Student: One arginine stands out on the target, the ribosomal protein uL24: it sits in a loop, with a row of the binder's acidic side chains lined up against it. The binder is a 67-residue minibinder.

Target: MAKGLRIKRDDTVKVITGKDRGKTGRVLRVDPGRRRVFVEGLNMRKRHERPQQVPGTQRGSEVGGVVESEGPIHVSNVMLLDPNSGEPSRVGVRREDGRRVRVARRSGEKID

Starting binder: QDEIEREIEIYEEDFAEMVEEVREEGGAQPNPENPDEEMSVEEYIAYNKKQWDIHLLERIEKKLAEQ

Predicted structure:
Amino acid sequence: MAKGLRIKRDDTVKVITGKDRGKTGRVLRVDPGRRRVFVEGLNMRKRHERPQQVPGTQRGSEVGGVVESEGPIHVSNVMLLDPNSGEPSRVGVRREDGRRVRVARRSGEKID
Amino acid sequence: QDEIEREIEIYEEDFAEMVEEVREEGGAQPNPENPDEEMSVEEYIAYNKKQWDIHLLERIEKKLAEQ
Repeated sequence: MAKGLRIKRDDTVKVITGKDRGKTGRVLRVDPGRRRVFVEGLNMRKRHERPQQVPGTQRGSEVGGVVESEGPIHVSNVMLLDPNSGEPSRVGVRREDGRRVRVARRSGEKID
Repeated sequence: QDEIEREIEIYEEDFAEMVEEVREEGGAQPNPENPDEEMSVEEYIAYNKKQWDIHLLERIEKKLAEQ
């Protein structure tokens, strides 16, 4: 299936495998093509970046040096924390009124 | 004990879906314990099975402690 991820930006997830197992955080962005998510505060990585000018500004801003950012986490390593129950669950999809609605598979309740 | 059977059923369905997704993706997967290494799809699935089993056991222990 060439569908995007069921986990979306701003979901809260729990890491269930790998080096961050047991930790939770909010999804900052997703990469559906590689099936990766980026979770706030998790998988922190340091990168050495060259200074470069920020487009649209002329205040002499430079961004560079050592930058910490969230590295990718494969979606199979995380589960959504259901906002209704706070329990980890895989995300399902159900149709209501001709729309796709995300649900927590554990409870069957809508996520939104 | 119905809650434990439900936890096992949910786990089995979730894991099977994950396996299908990873096999459809294909290709070498990064080793979650050492990102500088890659592993085959089947090795990745086996690694995740062990980790998902730990997750299931933690869920079961929580349910038992609530009784």

How do the two fit together?

Tutor: Every structure and outcome here is computed, and nothing is measured. That arginine is the target's R90. The binder's first helix runs past it and the target's R35, R105 and R106, offering mostly acidic groups. The second helix lays W52 and H55 on a nonpolar patch around the target's I16 and M79. Each variant is compared with the parent sequence, the best binder so far.

Student: What does E21→F + Q29→L do?

Tutor: The modelled interface deteriorates. Binder E21, in the first helix, forms salt bridges with target R35 and R90, which phenylalanine cannot do. Loop residue Q29 only grazes the target. The lost charge is a plausible cause, but the variant has no reliable pose to inspect.

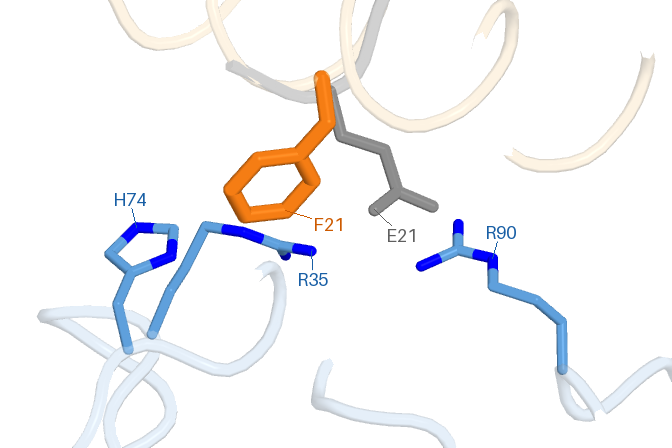
E21→F near target R35, H74 and R90, with the variant laid onto the earlier design's pose, the old side chain gray, the new one orange and target residues blue. Here and below, any dashes link polar atoms that lie close in one sampled model; the text goes by what most predictions agree on, which may be fewer bonds.

Student: And E7→D + P32→H?

Tutor: This is expected to be a weaker binder. In the first helix, E7 pairs with target R106, while the binder's loop residue P32 brushes target G18, K19 and N77. The variant's placement is uncertain, and neither substitution can be singled out.

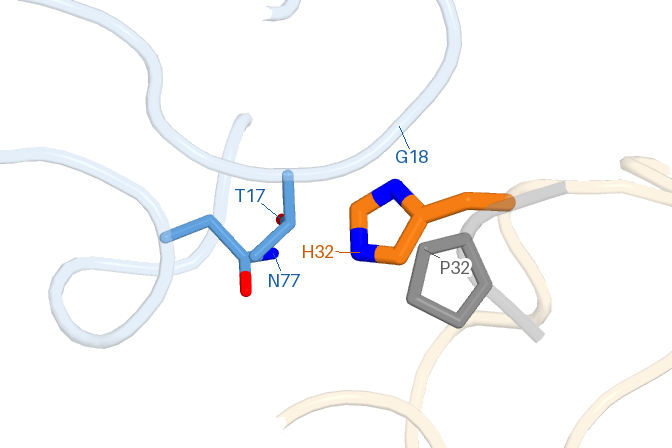
P32→H beside target T17, G18 and N77.

Student: What about N48→L, in the second helix?

Tutor: The modelled interface improves, so L48 enters the parent sequence. Asparagine hardly reaches target T17, S76 and N77, whereas leucine rests against S76. Binder M18 also gains contact with target R90, and Y47 with target T17, though E58 loses its salt bridge to target R21. A nonpolar side chain probably fills this space better.

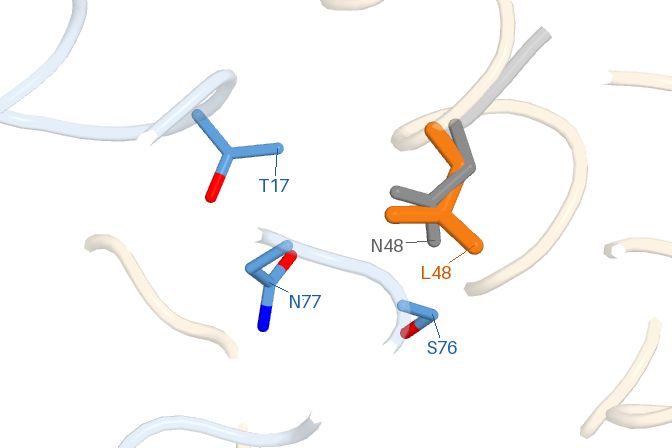
N48→L among target T17, S76 and N77.

Student: How does V22→A fare, in the first helix?

Tutor: It is predicted to be damaging. Valine just touches target S76, and alanine makes no lasting contact. So small a loss explains little, though valine may also support the binder's own packing.

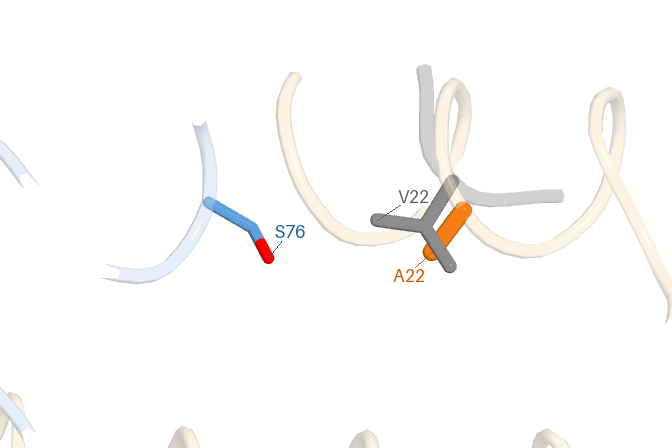
V22→A near target S76.

Student: One helical turn back, what about M18→F?

Tutor: The modelled interaction gets much weaker. Methionine lies against target S76 and R90, and with phenylalanine no dependable pose emerges. The rigid ring may be too bulky here.

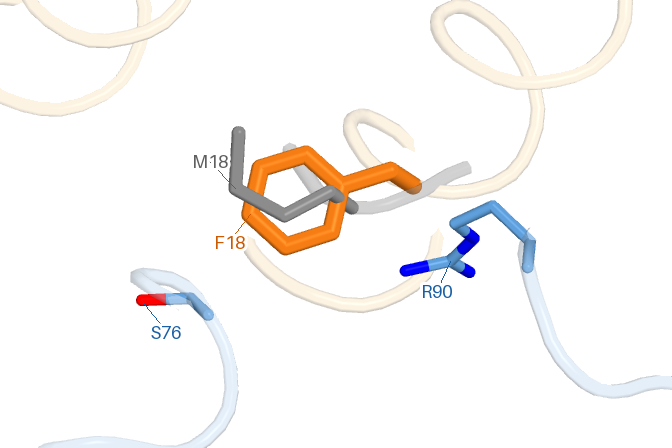
M18→F beside target S76 and R90.

Student: And Y44→F + E58→R, both in the second helix?

Tutor: The modelled interface deteriorates. Y44 hydrogen-bonds to target S76 and N77, but without the hydroxyl the ring only leans on target H74. Position 58 holds no steady contact in either form. New salt bridges appear elsewhere, so the missing hydroxyl is my suspect, though it is not isolated.

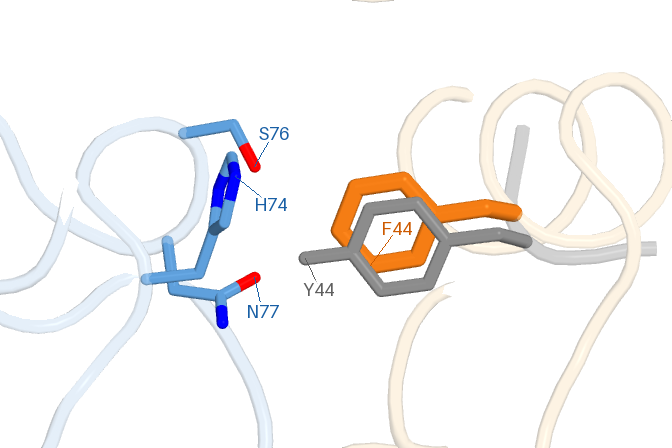
Y44→F beside target H74, S76 and N77.

Student: What happens with R6→E + Q51→T?

Tutor: That is expected to be a far weaker binder. The binder's R6, in the first helix, hydrogen-bonds to the backbone of target R106, and glutamate loses that hold. In the second helix, threonine keeps contact with target T17 and hydrogen-bonds to it, but gives up glutamine's bonds to target G18 and R21. Packing by binder M18 and L48 also loosens. Either substitution could be responsible.

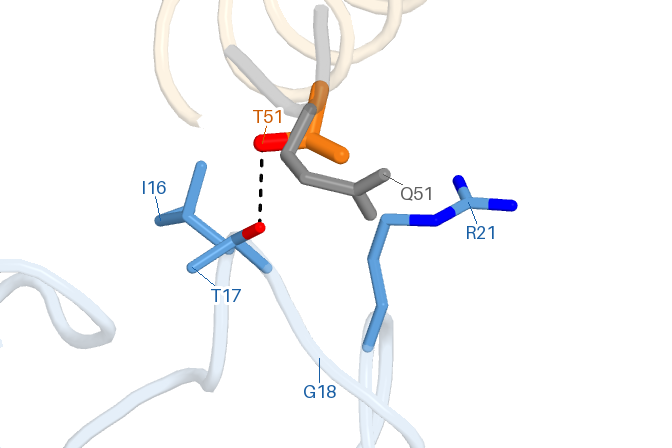
Q51→T near target I16, T17, G18 and R21.

Student: And E21→D + Y47→F?

Tutor: The pair is predicted to be damaging. Aspartate still pairs with target R90, but trades target R35 for target K3 and R6. In the second helix, F47 stays against target T17 yet cannot make tyrosine's hydrogen bond to the backbone of target G18. Side-chain reach, the hydroxyl or both may matter.

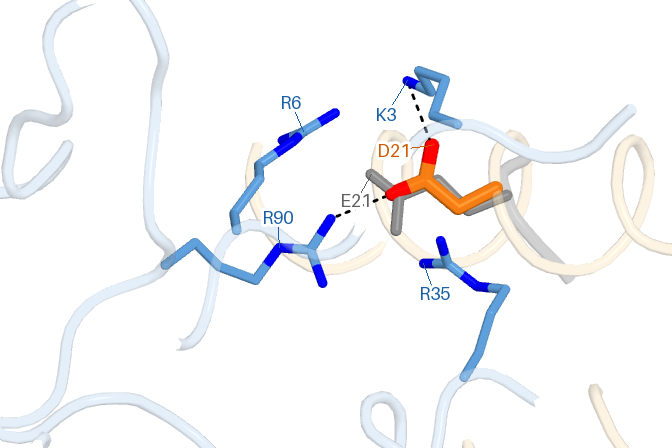
E21→D with target K3, R6, R35 and R90.

Student: What about V22→F + P32→L?

Tutor: The modelled interface deteriorates sharply. Both original residues only skim the target, and the variant cannot be placed with confidence. Crowding at 22 or a looser loop without proline might explain it.

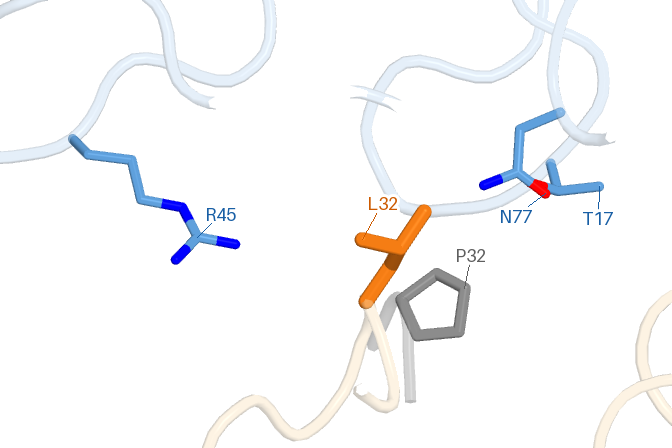
P32→L near target T17, R45 and N77.

Student: How does M18→V compare?

Tutor: The modelled interaction gets stronger, and V18 is carried forward. Valine meets target S76 and R90 just as methionine does, so the contacts alone don't explain the gain. Taken with the phenylalanine variant, it suggests a space suited to a compact side chain.

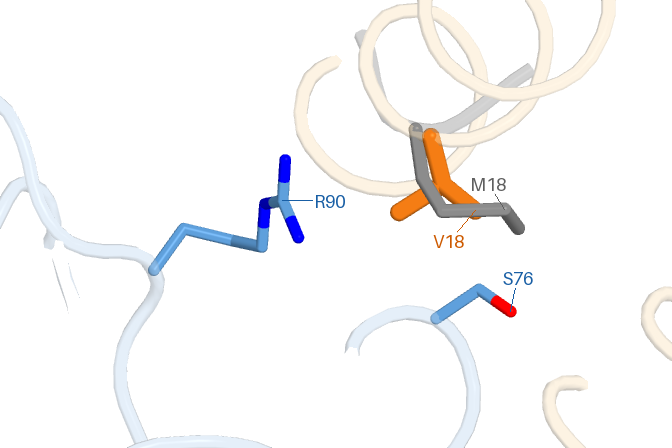
M18→V beside target S76 and R90.

Student: And E7→K + E24→Q, in the first helix?

Tutor: A much weaker binder is expected. Lysine replaces the salt bridge to target R106 with a meeting of positive charges, while glutamine drops E24's faint contact with target M1 and K3. Repulsion is the likelier cause, although the substitutions come together.

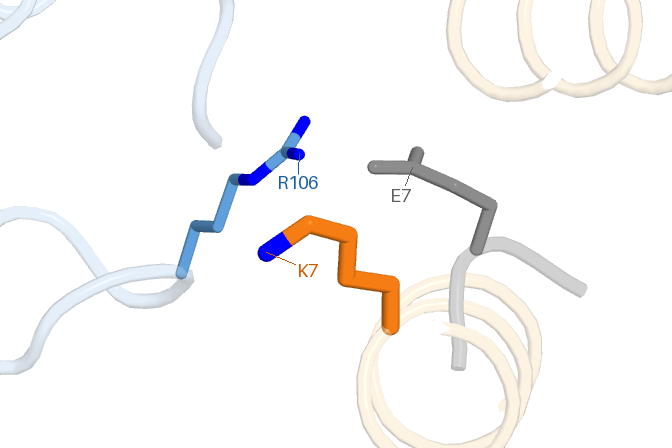
E7→K beside target R106.

Student: What does L48→H do?

Tutor: It is predicted to be severely damaging. Histidine adds hydrogen bonds to target S76 and N77, but binder V18 loses contact with target R90, Y47 with target T17, and Q51 with target G18. The polar ring seems to win its bonds at its neighbours' expense.

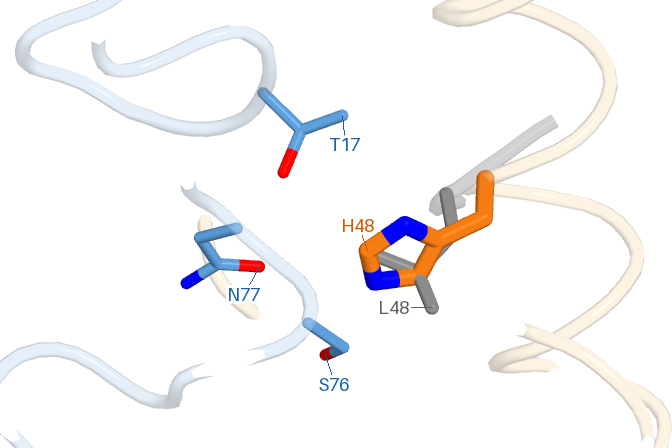
L48→H among target T17, S76 and N77.

Student: What about Q51→G + H55→Y?

Tutor: The modelled interface improves, and both join the parent sequence. Glycine gives up glutamine's packing on target T17 and its bond to target G18, but hydrogen-bonds to T17 through its backbone. Tyrosine covers target I16, M79 and P88, as histidine does. Its larger ring may suit that nonpolar patch, or glycine may allow a closer approach; the credit cannot be divided.

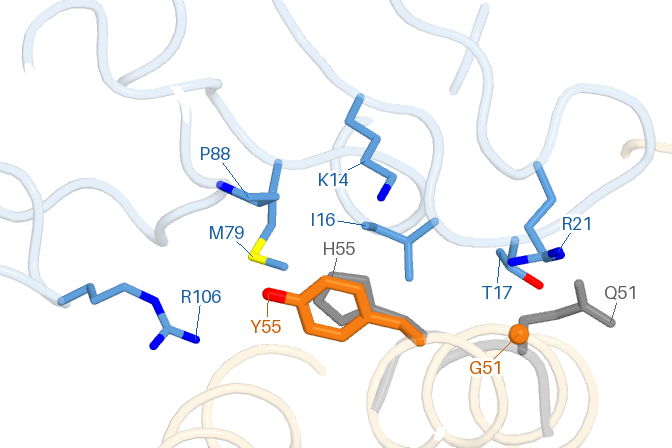
H55→Y and Q51→G with target K14, I16, T17, R21, M79, P88 and R106.

Student: And E3→A + E12→K?

Tutor: They are predicted to be tolerated, with essentially no change, so the parent sequence stays. Neither first-helix position engages the target steadily, before or after, which probably explains why their charge matters little.

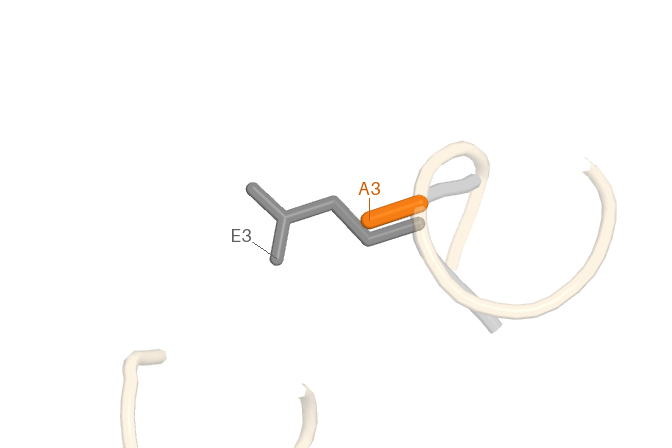
E3→A, with no target residue close enough to be drawn.

Student: How about L48→Q + Y55→M?

Tutor: The modelled interaction gets far weaker. Glutamine hydrogen-bonds to target T17 and N77 but leaves target S76, as does binder V18. Methionine keeps target I16 and M79 but misses P88. The result fits a nonpolar preference at 48, though losing the ring at 55 could contribute.

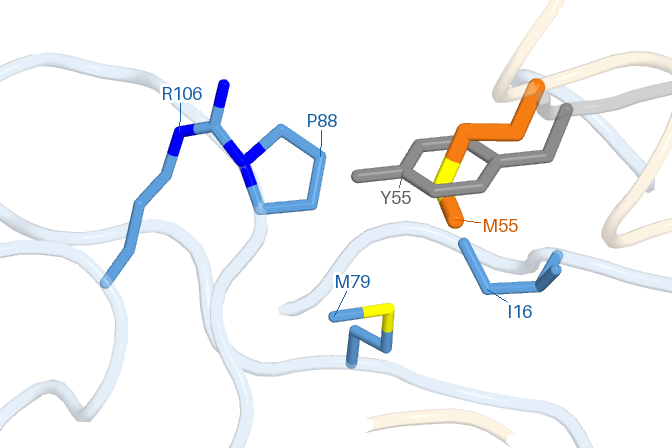
Y55→M near target I16, M79, P88 and R106.

Student: And E7→D + V22→T?

Tutor: This is expected to be a weaker binder. Aspartate keeps the salt bridge to target R106, and threonine grazes target S76 as valine does. These contacts offer no explanation.

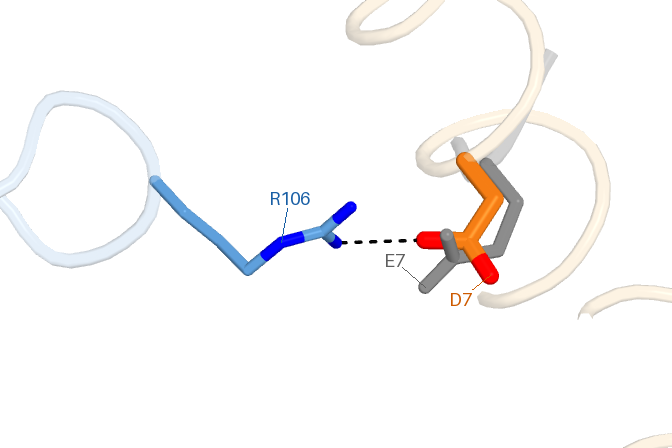
E7→D beside target R106.

Student: What about D2→S + E20→Y?

Tutor: The pair is predicted to be advantageous, and both are kept. Neither first-helix position makes steady contact with the target in either form, so the reason is unclear.

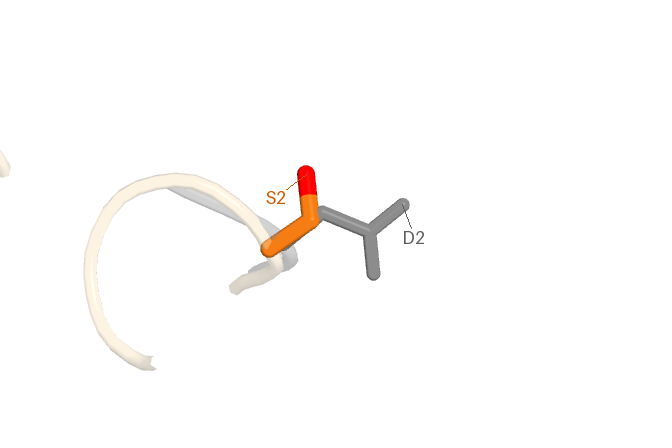
D2→S, with no target residue close enough to be drawn.

Student: Which design comes out best overall?

Tutor: That last variant, carrying D2→S + M18→V + E20→Y + N48→L + Q51→G + H55→Y. Its interface is confidently predicted, and it is expected to be a far stronger binder than the starting design.

Final binder: QSEIEREIEIYEEDFAEVVYEVREEGGAQPNPENPDEEMSVEEYIAYLKKGWDIYLLERIEKKLAEQ

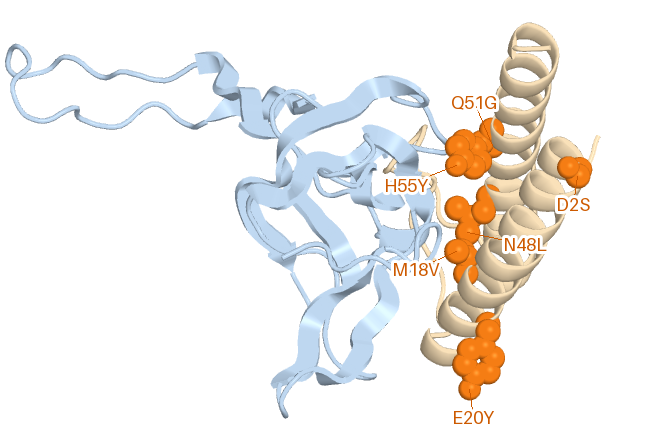
The whole final complex, with the target pale blue, the binder pale orange and side chains that differ from the start as orange spheres.

Student: So what does this target want from a binder?

Tutor: The predictions favor acidic side chains facing its arginines: binder E7 at R106, E17 at R90 and R105, E21 at R35 and R90, and E25 at R35. Around target S76 they favor compact valine at binder position 18 and leucine at 48, with valine retained at 22. Binder W52 and Y55 cover the target's I16 and M79, the tyrosine also reaching P88 and arriving together with G51. The hydroxyls of binder Y44 and Y47 bond to target S76, N77 and G18.

The clearest things to avoid are a bulky ring at 18, histidine at 48 and trimming 22 to alanine. Paired substitutions argue more tentatively against a positive charge at 7, shortening the glutamates at 7 or 21, glutamine at 48, replacing P32 and removing those tyrosine hydroxyls.